Q: How does a nanobody grip a helical surface where small nonpolar patches lie among glutamines and charged side chains? The target is a YlbF family regulator from a Syntrophomonadaceae bacterium.

Target sequence: MSVFQKAKELALEIKQSQEYQEVRRTGQDVQNNEEARQIVEDIQNAQAQIEFFQNSGMPPSEEQIEEFNNIRLKMQGNSLIQAYLKAQDDYSQLMQQINQSISDEVNN

Starting nanobody: EVQLVESGGGLVQAGGSLRLSCAASGSISSVDFIGWYRQAPGKQRVVVASIFINGLKIYSNSVKGRFTISRDNAKNTVYLQMNSLKPEDTAVYYCWLRTESGERYWGQGTQVTVSS

This is the structural model for those sequences.
């Protein structure tokens, strides 16, 4: 069995993890909730507007910065978005542990 | 340096379909999200669909159920399948990518025109 086949088997096991499944579950909750989805869309559009003006040589206005920060506050207060961010962090920690285990074995 | 190149735009009748592609050149070590934006004449550029890290997909209300975003990691390519196109979908469509380190890349855009 090749190294690449073993990597594929590892990926299948990662997909069975609680961390992976929680990222997918919480992500689906955000996608299916109109308020949460709208907050995500709003932050994406606000960021894009700031970048558009910066690329044109114009600094973002105080109103654009305030709008962006107000949307960030809405994200902080939305339980579905916060659950998704927590799950994403837990998944990232799992991936770091897996990478560390591989590195430890290869370099031992 | 990452370059994004969109393709697949064109003229299509209402009710028709198009598939947009966004090919990334260069190394993308860490991706915060990647997606599609569009800008209609005289309007602001707005998000259409996004894929976040670990596969979360978000669609704007105007395209949900009609558009599908997907990613082929082996080809460093993101797709936007656009079905049931309407004249209000007429716009220049831009691919956008943001890395975890905050680097941002836009494509040059591809024109989509939907005739009634």
């Amino acid at each position: 069995m090749s190294v690449f086949q073993k990597a594929k088997e590892l990926a299948l096991e990662i997909k069975q993890s609680q961390e992976y499944q929680e990222v997918r579950r919480t992500g689906q909750d955000v996608q299916n909730n109109e308020e949460a989805r709208q907050i995500v869309e709003d932050i994406q559009n606000a960021q894009a507007q700031i970048e558009f003006f910066q690329n044109s040589g114009m600094p973002p206005s105080e109103e654009q910065i305030e709008e962006f920060n107000n949307i960030r506050l809405k994200m902080q207060g939305n339980s579905l978005i916060q659950a998704y961010l927590k799950a994403q962090d837990d998944y990232s920690q799992l991936m770091q542990q897996i990478n560390q285990s591989i590195s430890d074995e290869v370099n031992n | 340096e990452v370059q994004l190149v969109e393709s697949g735009g064109g003229l299509v009748q209402a009710g028709g379909s198009l598939r947009l592609s966004c090919a990334a050149s260069g190394s993308i070590s860490s991706v915060d999200f990647i997606g599609w934006y569009r800008q209609a004449p005289g309007k602001q550029r707005v998000v259409v669909a996004s894929i976040f890290i670990n596969g979360l997909k978000i669609y704007s209300n105007s395209v949900k159920g009609r558009f599908t975003i997907s990613r082929d990691n082996a080809k460093n390519t993101v797709y936007l399948q656009m079905n049931s196109l309407k004249p209000e979908d007429t716009a220049v469509y831009y691919c956008w990518l943001r890395t975890e380190s905050g680097e941002r890349y836009w494509g040059q855009g591809t024109q989509v025109t939907v005739s009634s």

A: It has to combine nonpolar packing with polar pairing. At the start, the binder's CDR2 loop lies against target Val23, Gly27, Val40, Tyr84 and Tyr91, its framework meets target Asn45 and Ala48, and CDR3 reaches target Glu51. Numbering is sequential along each chain, not an antibody scheme. All structures and outcomes here are computed predictions, judged at the interface, rather than measurements.

Q: What does threonine in place of Phe52, in CDR2, do?

A: Computed binding goes down. The phenylalanine ring rests on target Val40, whereas threonine only grazes target Tyr84, probably because it is too short to fill that space.

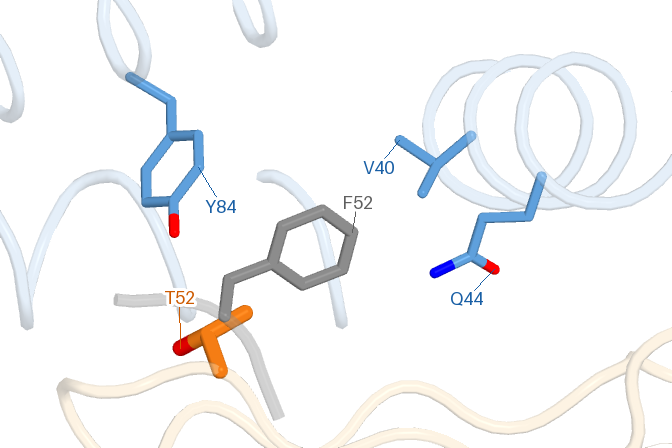
Threonine (orange) in place of Phe52 (gray), with target Val40, Gln44 and Tyr84 in blue. These views use one predicted model apiece and draw its polar contacts as dashes; only those that persist from model to model count as bonds in the text.

Q: And aspartate in place of Arg104, in CDR3?

A: That mutant is far inferior by the score. Arginine lies against target Glu51 and forms a salt bridge with it, while the mutant has no reliably predicted pose. Setting one negative charge near another is a plausible cause.

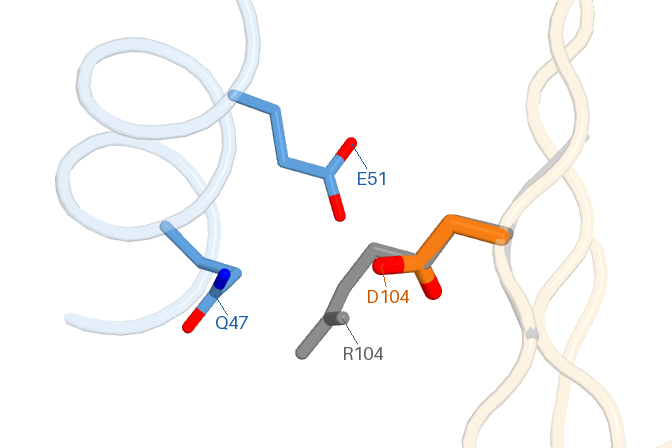
Aspartate in place of Arg104, overlaid on the earlier design's pose, with target Gln47 and Glu51.

Q: What about serine in place of Asn54, in CDR2?

A: It is predicted to be neutral, so the starting design remains the running best. Asparagine touches target Val23 and Tyr91. Serine keeps Val23, loses Tyr91, and adds a hydrogen bond to target Tyr84 and a backbone one to target Arg24. Binder Trp106 also meets target Glu51. The gains and the loss seem to cancel.

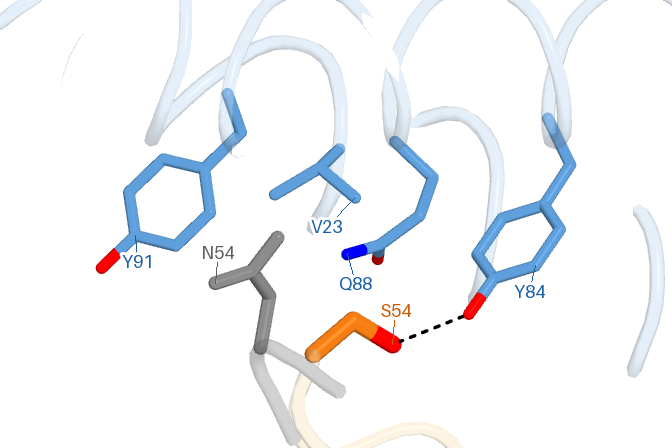
Serine in place of Asn54, with target Val23, Tyr84, Gln88 and Tyr91.

Q: How about threonine in place of Ser50 with aspartate in place of Asn54, both in CDR2?

A: Computed binding goes down sharply. Ser50 hydrogen-bonds to target Gln44 and Asn54 sits against target Val23 and Tyr91, but the mutant cannot be placed with confidence. Threonine's extra methyl may crowd its site, or aspartate's charge may suit its nonpolar neighbors poorly; the effects cannot be separated.

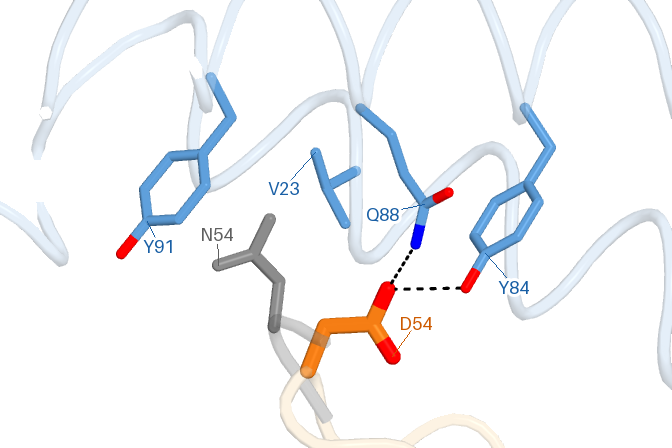
Aspartate in place of Asn54, with target Val23, Tyr84, Gln88 and Tyr91.

Q: What happens with serine in place of Leu56, also in CDR2?

A: The swap is predicted to be deleterious. Leucine covers target Gly27 and Tyr84, while serine finds no lasting contact. The pose shifts, and binder Arg104 loses its packing against target Glu51. Glycine leaves a shallow hollow on a helix, which a small polar side chain probably fills poorly.

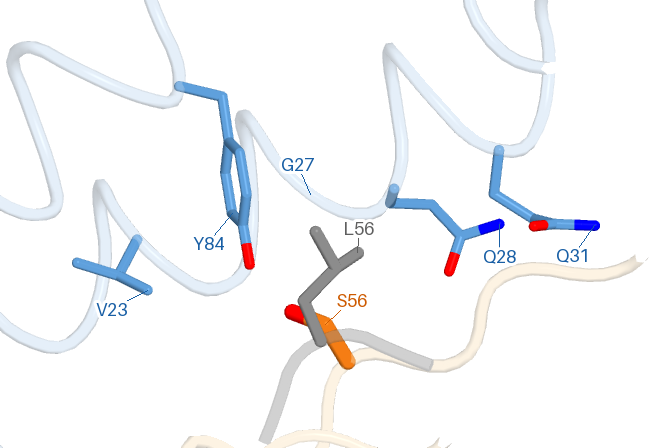
Serine in place of Leu56, with target Val23, Gly27, Gln31 and Tyr84.

Q: And glutamate in place of Ile53, in CDR2, with asparagine in place of Arg104?

A: By the score, this pair is far inferior. Ile53 only brushes target Tyr84 and Gln88, while Arg104 pairs with target Glu51; with both replaced, no dependable complex emerges. Asparagine cannot make that salt bridge, though the new glutamate may contribute too.

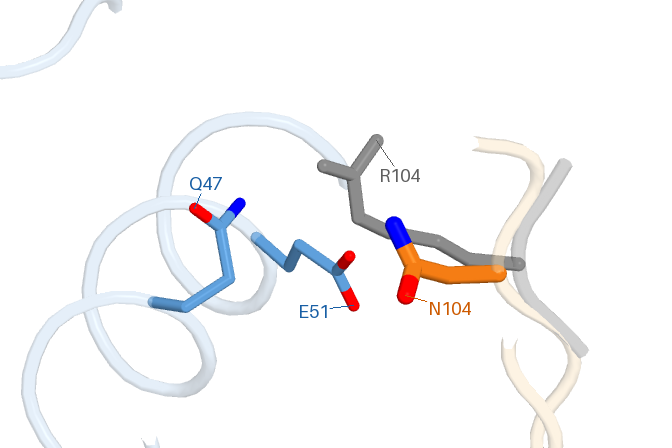
Asparagine in place of Arg104, overlaid on the earlier design's pose, with target Gln47 and Glu51.

Q: What of leucine in place of Phe52 with alanine in place of Leu56?

A: Together they are predicted to be strongly deleterious. The original side chains cover target Val40, Gly27 and Tyr84, and the mutant's position is too uncertain to assign contacts. Both replacements are nonpolar but smaller, which suggests that size and shape matter as well as hydrophobicity.

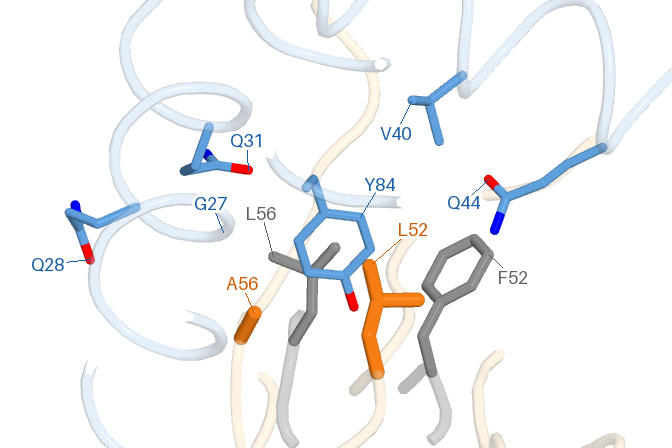
Leucine in place of Phe52 and alanine in place of Leu56, with target Gly27, Val40, Gln44 and Tyr84.

Q: What about valine in place of Asn54?

A: Computed binding goes up greatly, and this mutant becomes the running best. Valine keeps asparagine's contacts with target Val23 and Tyr91, adds packing against target Tyr20 and Arg24, and makes a backbone hydrogen bond to that arginine. Binder Ile53 also settles against target Val23. Aromatic rings, a valine and arginine's hydrocarbon stem plausibly welcome a compact nonpolar group more than asparagine or serine.

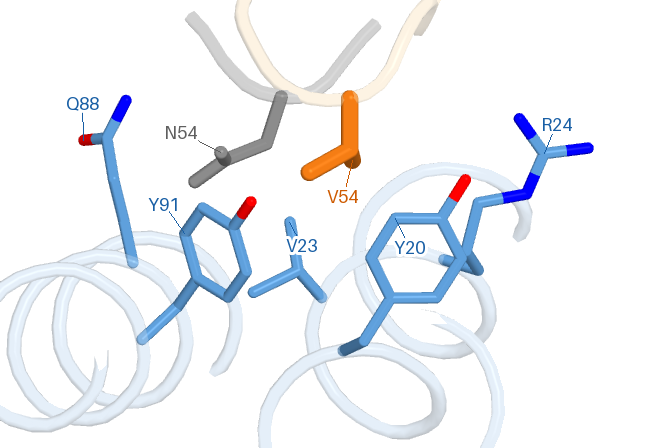
Valine in place of Asn54, with target Tyr20, Val23, Arg24 and Tyr91.

Q: With Val54 carried forward, what does tyrosine in place of Leu56 do?

A: It is far inferior to the running best by the score. Leucine now touches target Gly27, Gln31 and Tyr84, and tyrosine retains only Gly27. Binder Ile53 trades target Val23 for Tyr91. The ring is probably too bulky for this shallow spot.

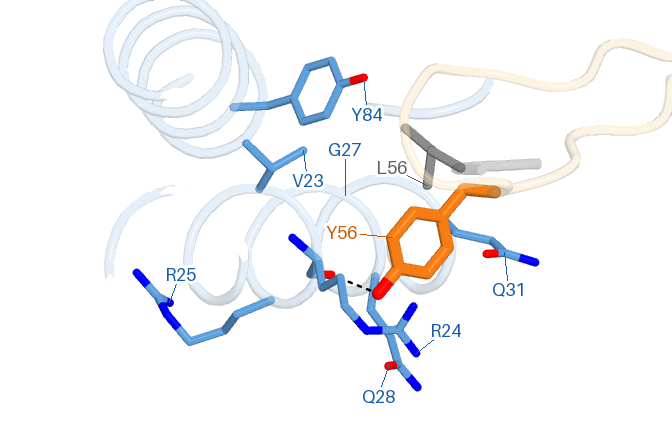
Tyrosine in place of Leu56, with target Val23, Gly27, Gln31 and Tyr84.

Q: And tyrosine in place of Phe52?

A: Computed binding goes down. Phenylalanine's packing against target Val40 and Gln44 gives way to a hydrogen bond with that glutamine, whose backbone also gains one from binder Tyr37. Meanwhile, binder Leu56 and Lys57 lose their contacts with target Gln31. The new hydrogen bonds apparently do not repay the losses.

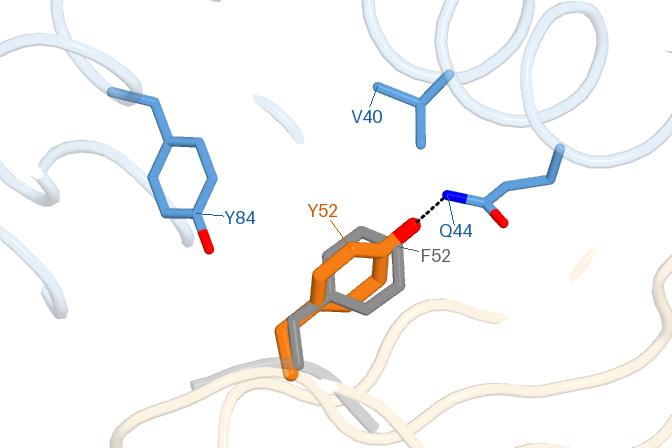
Tyrosine in place of Phe52, with target Val40, Gln44 and Tyr84.

Q: How does serine in place of Phe52 fare alongside alanine in place of Lys57, in CDR2?

A: The combination is predicted to be highly deleterious. Serine holds no stable contact where the ring meets target Val40 and Gln44. Binder Ser50 loses its hydrogen bond to target Gln44, and binder Ile53 leaves target Val23 and Gln88. Alanine preserves lysine's backbone hydrogen bond to target Gln31, so the missing ring is the likelier cause, though neither swap is isolated.

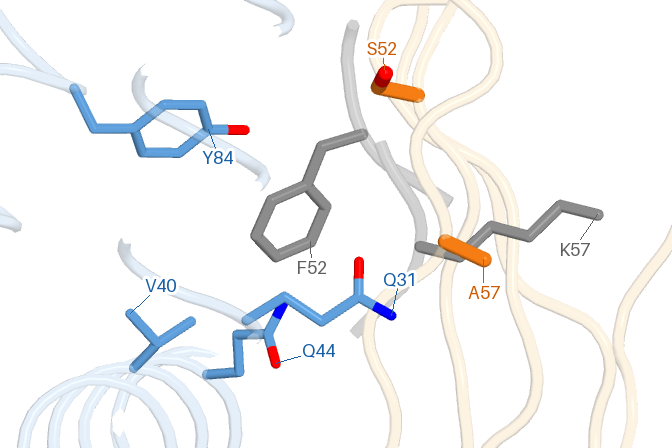
Serine in place of Phe52 and alanine in place of Lys57, with target Gln31, Val40, Gln44 and Tyr84.

Q: What about threonine in place of Tyr59, at the end of CDR2?

A: Computed binding is about unchanged, and the running best keeps its tyrosine. Either residue merely skims target Arg37, which may explain the tolerance. Elsewhere, binder Asn61 gains a backbone hydrogen bond to target Glu41, while binder Trp106 loses its packing with target Ala48 and its hydrogen bond to target Glu51.

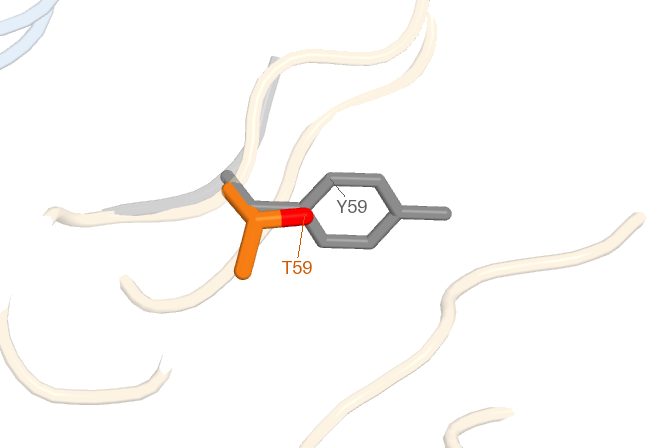
Threonine in place of Tyr59, with no target residue near enough to be drawn.

Q: And tyrosine in place of Leu56 with glutamine in place of Arg104?

A: This mutant is far inferior by the score. Tyrosine lies against target Gly27 and Gln31 and hydrogen-bonds to their backbone, but lacks leucine's contact with target Tyr84. Glutamine still touches target Glu51, without arginine's salt bridge or its contact with target Gln47. Binder Phe52 loses target Gln44, and binder Ile53 moves from target Val23 to Tyr91. The tyrosine alone is already very costly, so glutamine's share is unclear.

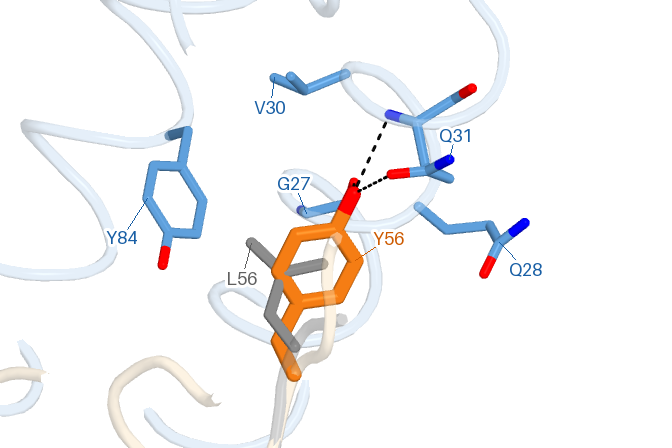
Tyrosine in place of Leu56, with target Gly27, Val30, Gln31 and Tyr84.

Q: What does glycine in place of Ser50 do?

A: Computed binding goes down steeply. Serine's hydroxyl bonds to target Gln44, and the glycine mutant yields no trustworthy pose. The loss of that bond may be responsible, as may extra flexibility at the base of CDR2.

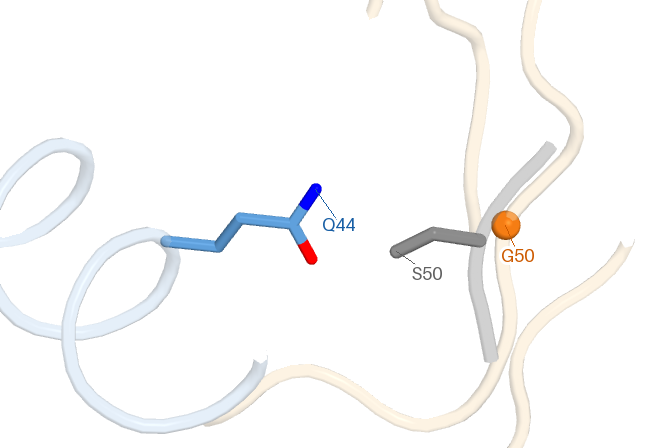
Glycine in place of Ser50, with target Gln44.

Q: And valine in place of Leu56?

A: It is predicted to be beneficial and joins Val54 in the running best. Valine keeps target Gly27 and Tyr84 while exchanging target Gln31 for Val23. In the binder's framework, Lys64 picks up target Gln31, Tyr37 bonds to the backbone of target Gln44, and Asn61 makes a backbone hydrogen bond to target Glu41, though Trp106 loses its bond to target Glu51. A short, branched, nonpolar side chain seems to fit the hollow more snugly.

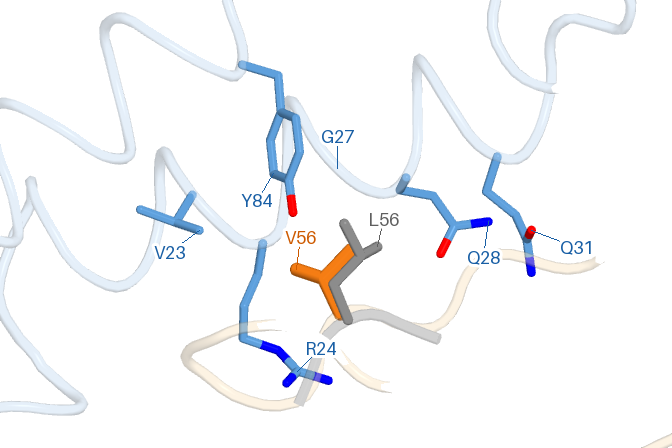
Valine in place of Leu56, with target Val23, Gly27, Gln31 and Tyr84.

Q: What about asparagine in place of Gly55, in CDR2, with tyrosine in place of Trp96, in CDR3?

A: The pair is superior by the score, and both swaps enter the running best. Gly55 scarcely reaches target Arg24, whereas asparagine makes a backbone hydrogen bond to it. Trp96 by now only grazes target Gln44, while tyrosine hydrogen-bonds to target Glu51. Binder Phe33 meets target Gln44 and binder Trp106 regains its bond to target Glu51, but the bonds just gained by binder Tyr37 and Asn61 disappear. Better polar pairing at either end of the site could explain the gain, and neither swap can be credited alone.

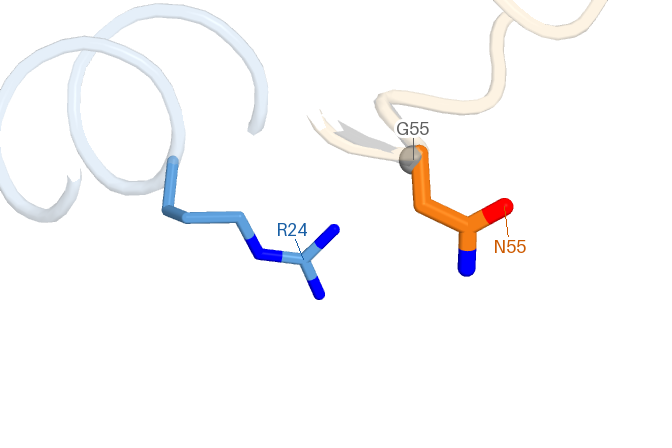
Asparagine in place of Gly55, with target Arg24.

Q: Which design is best overall?

A: The one carrying Val54, Asn55, Val56 and Tyr96. It is far superior to the start by the score, and its interface is predicted with confidence.

Final sequence: EVQLVESGGGLVQAGGSLRLSCAASGSISSVDFIGWYRQAPGKQRVVVASIFIVNVKIYSNSVKGRFTISRDNAKNTVYLQMNSLKPEDTAVYYCYLRTESGERYWGQGTQVTVSS

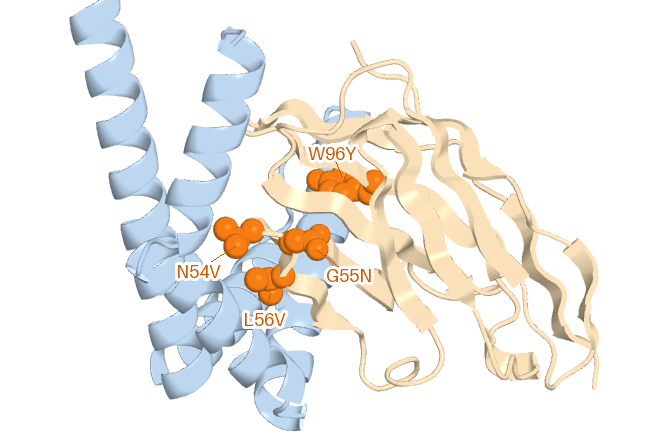
The whole final complex, with the target pale blue, the binder pale orange and the side chains that differ from the start as orange spheres.

Q: What does this target want from a binder?

A: The predictions favor compact nonpolar side chains in CDR2: valine at 54 against target Tyr20, Val23, Arg24 and Tyr91, and valine at 56 over target Gly27 and Tyr84. They also favor keeping phenylalanine at 52 on target Val40 and serine at 50, although its hydrogen bond to target Gln44 is not among the final contacts.

Near target Glu51, they favor hydrogen-bond donors and positive charge, supplied by binder Tyr96, Trp106 and Arg104, with the arginine ending up in packing contact rather than a salt bridge. Binder Tyr96 and Asn55 are supported only as a pair. The unchanged framework contributes too, with Val47 against target Glu41, Gln44 and Asn45, and Asn61 bonded to target Arg37 and Gln38.

On the binder, the predictions disfavor aspartate at 104, glycine at 50, threonine or tyrosine at 52, and serine or tyrosine at 56. At the nonpolar patches, trading close packing for an extra hydrogen bond is not expected to improve binding.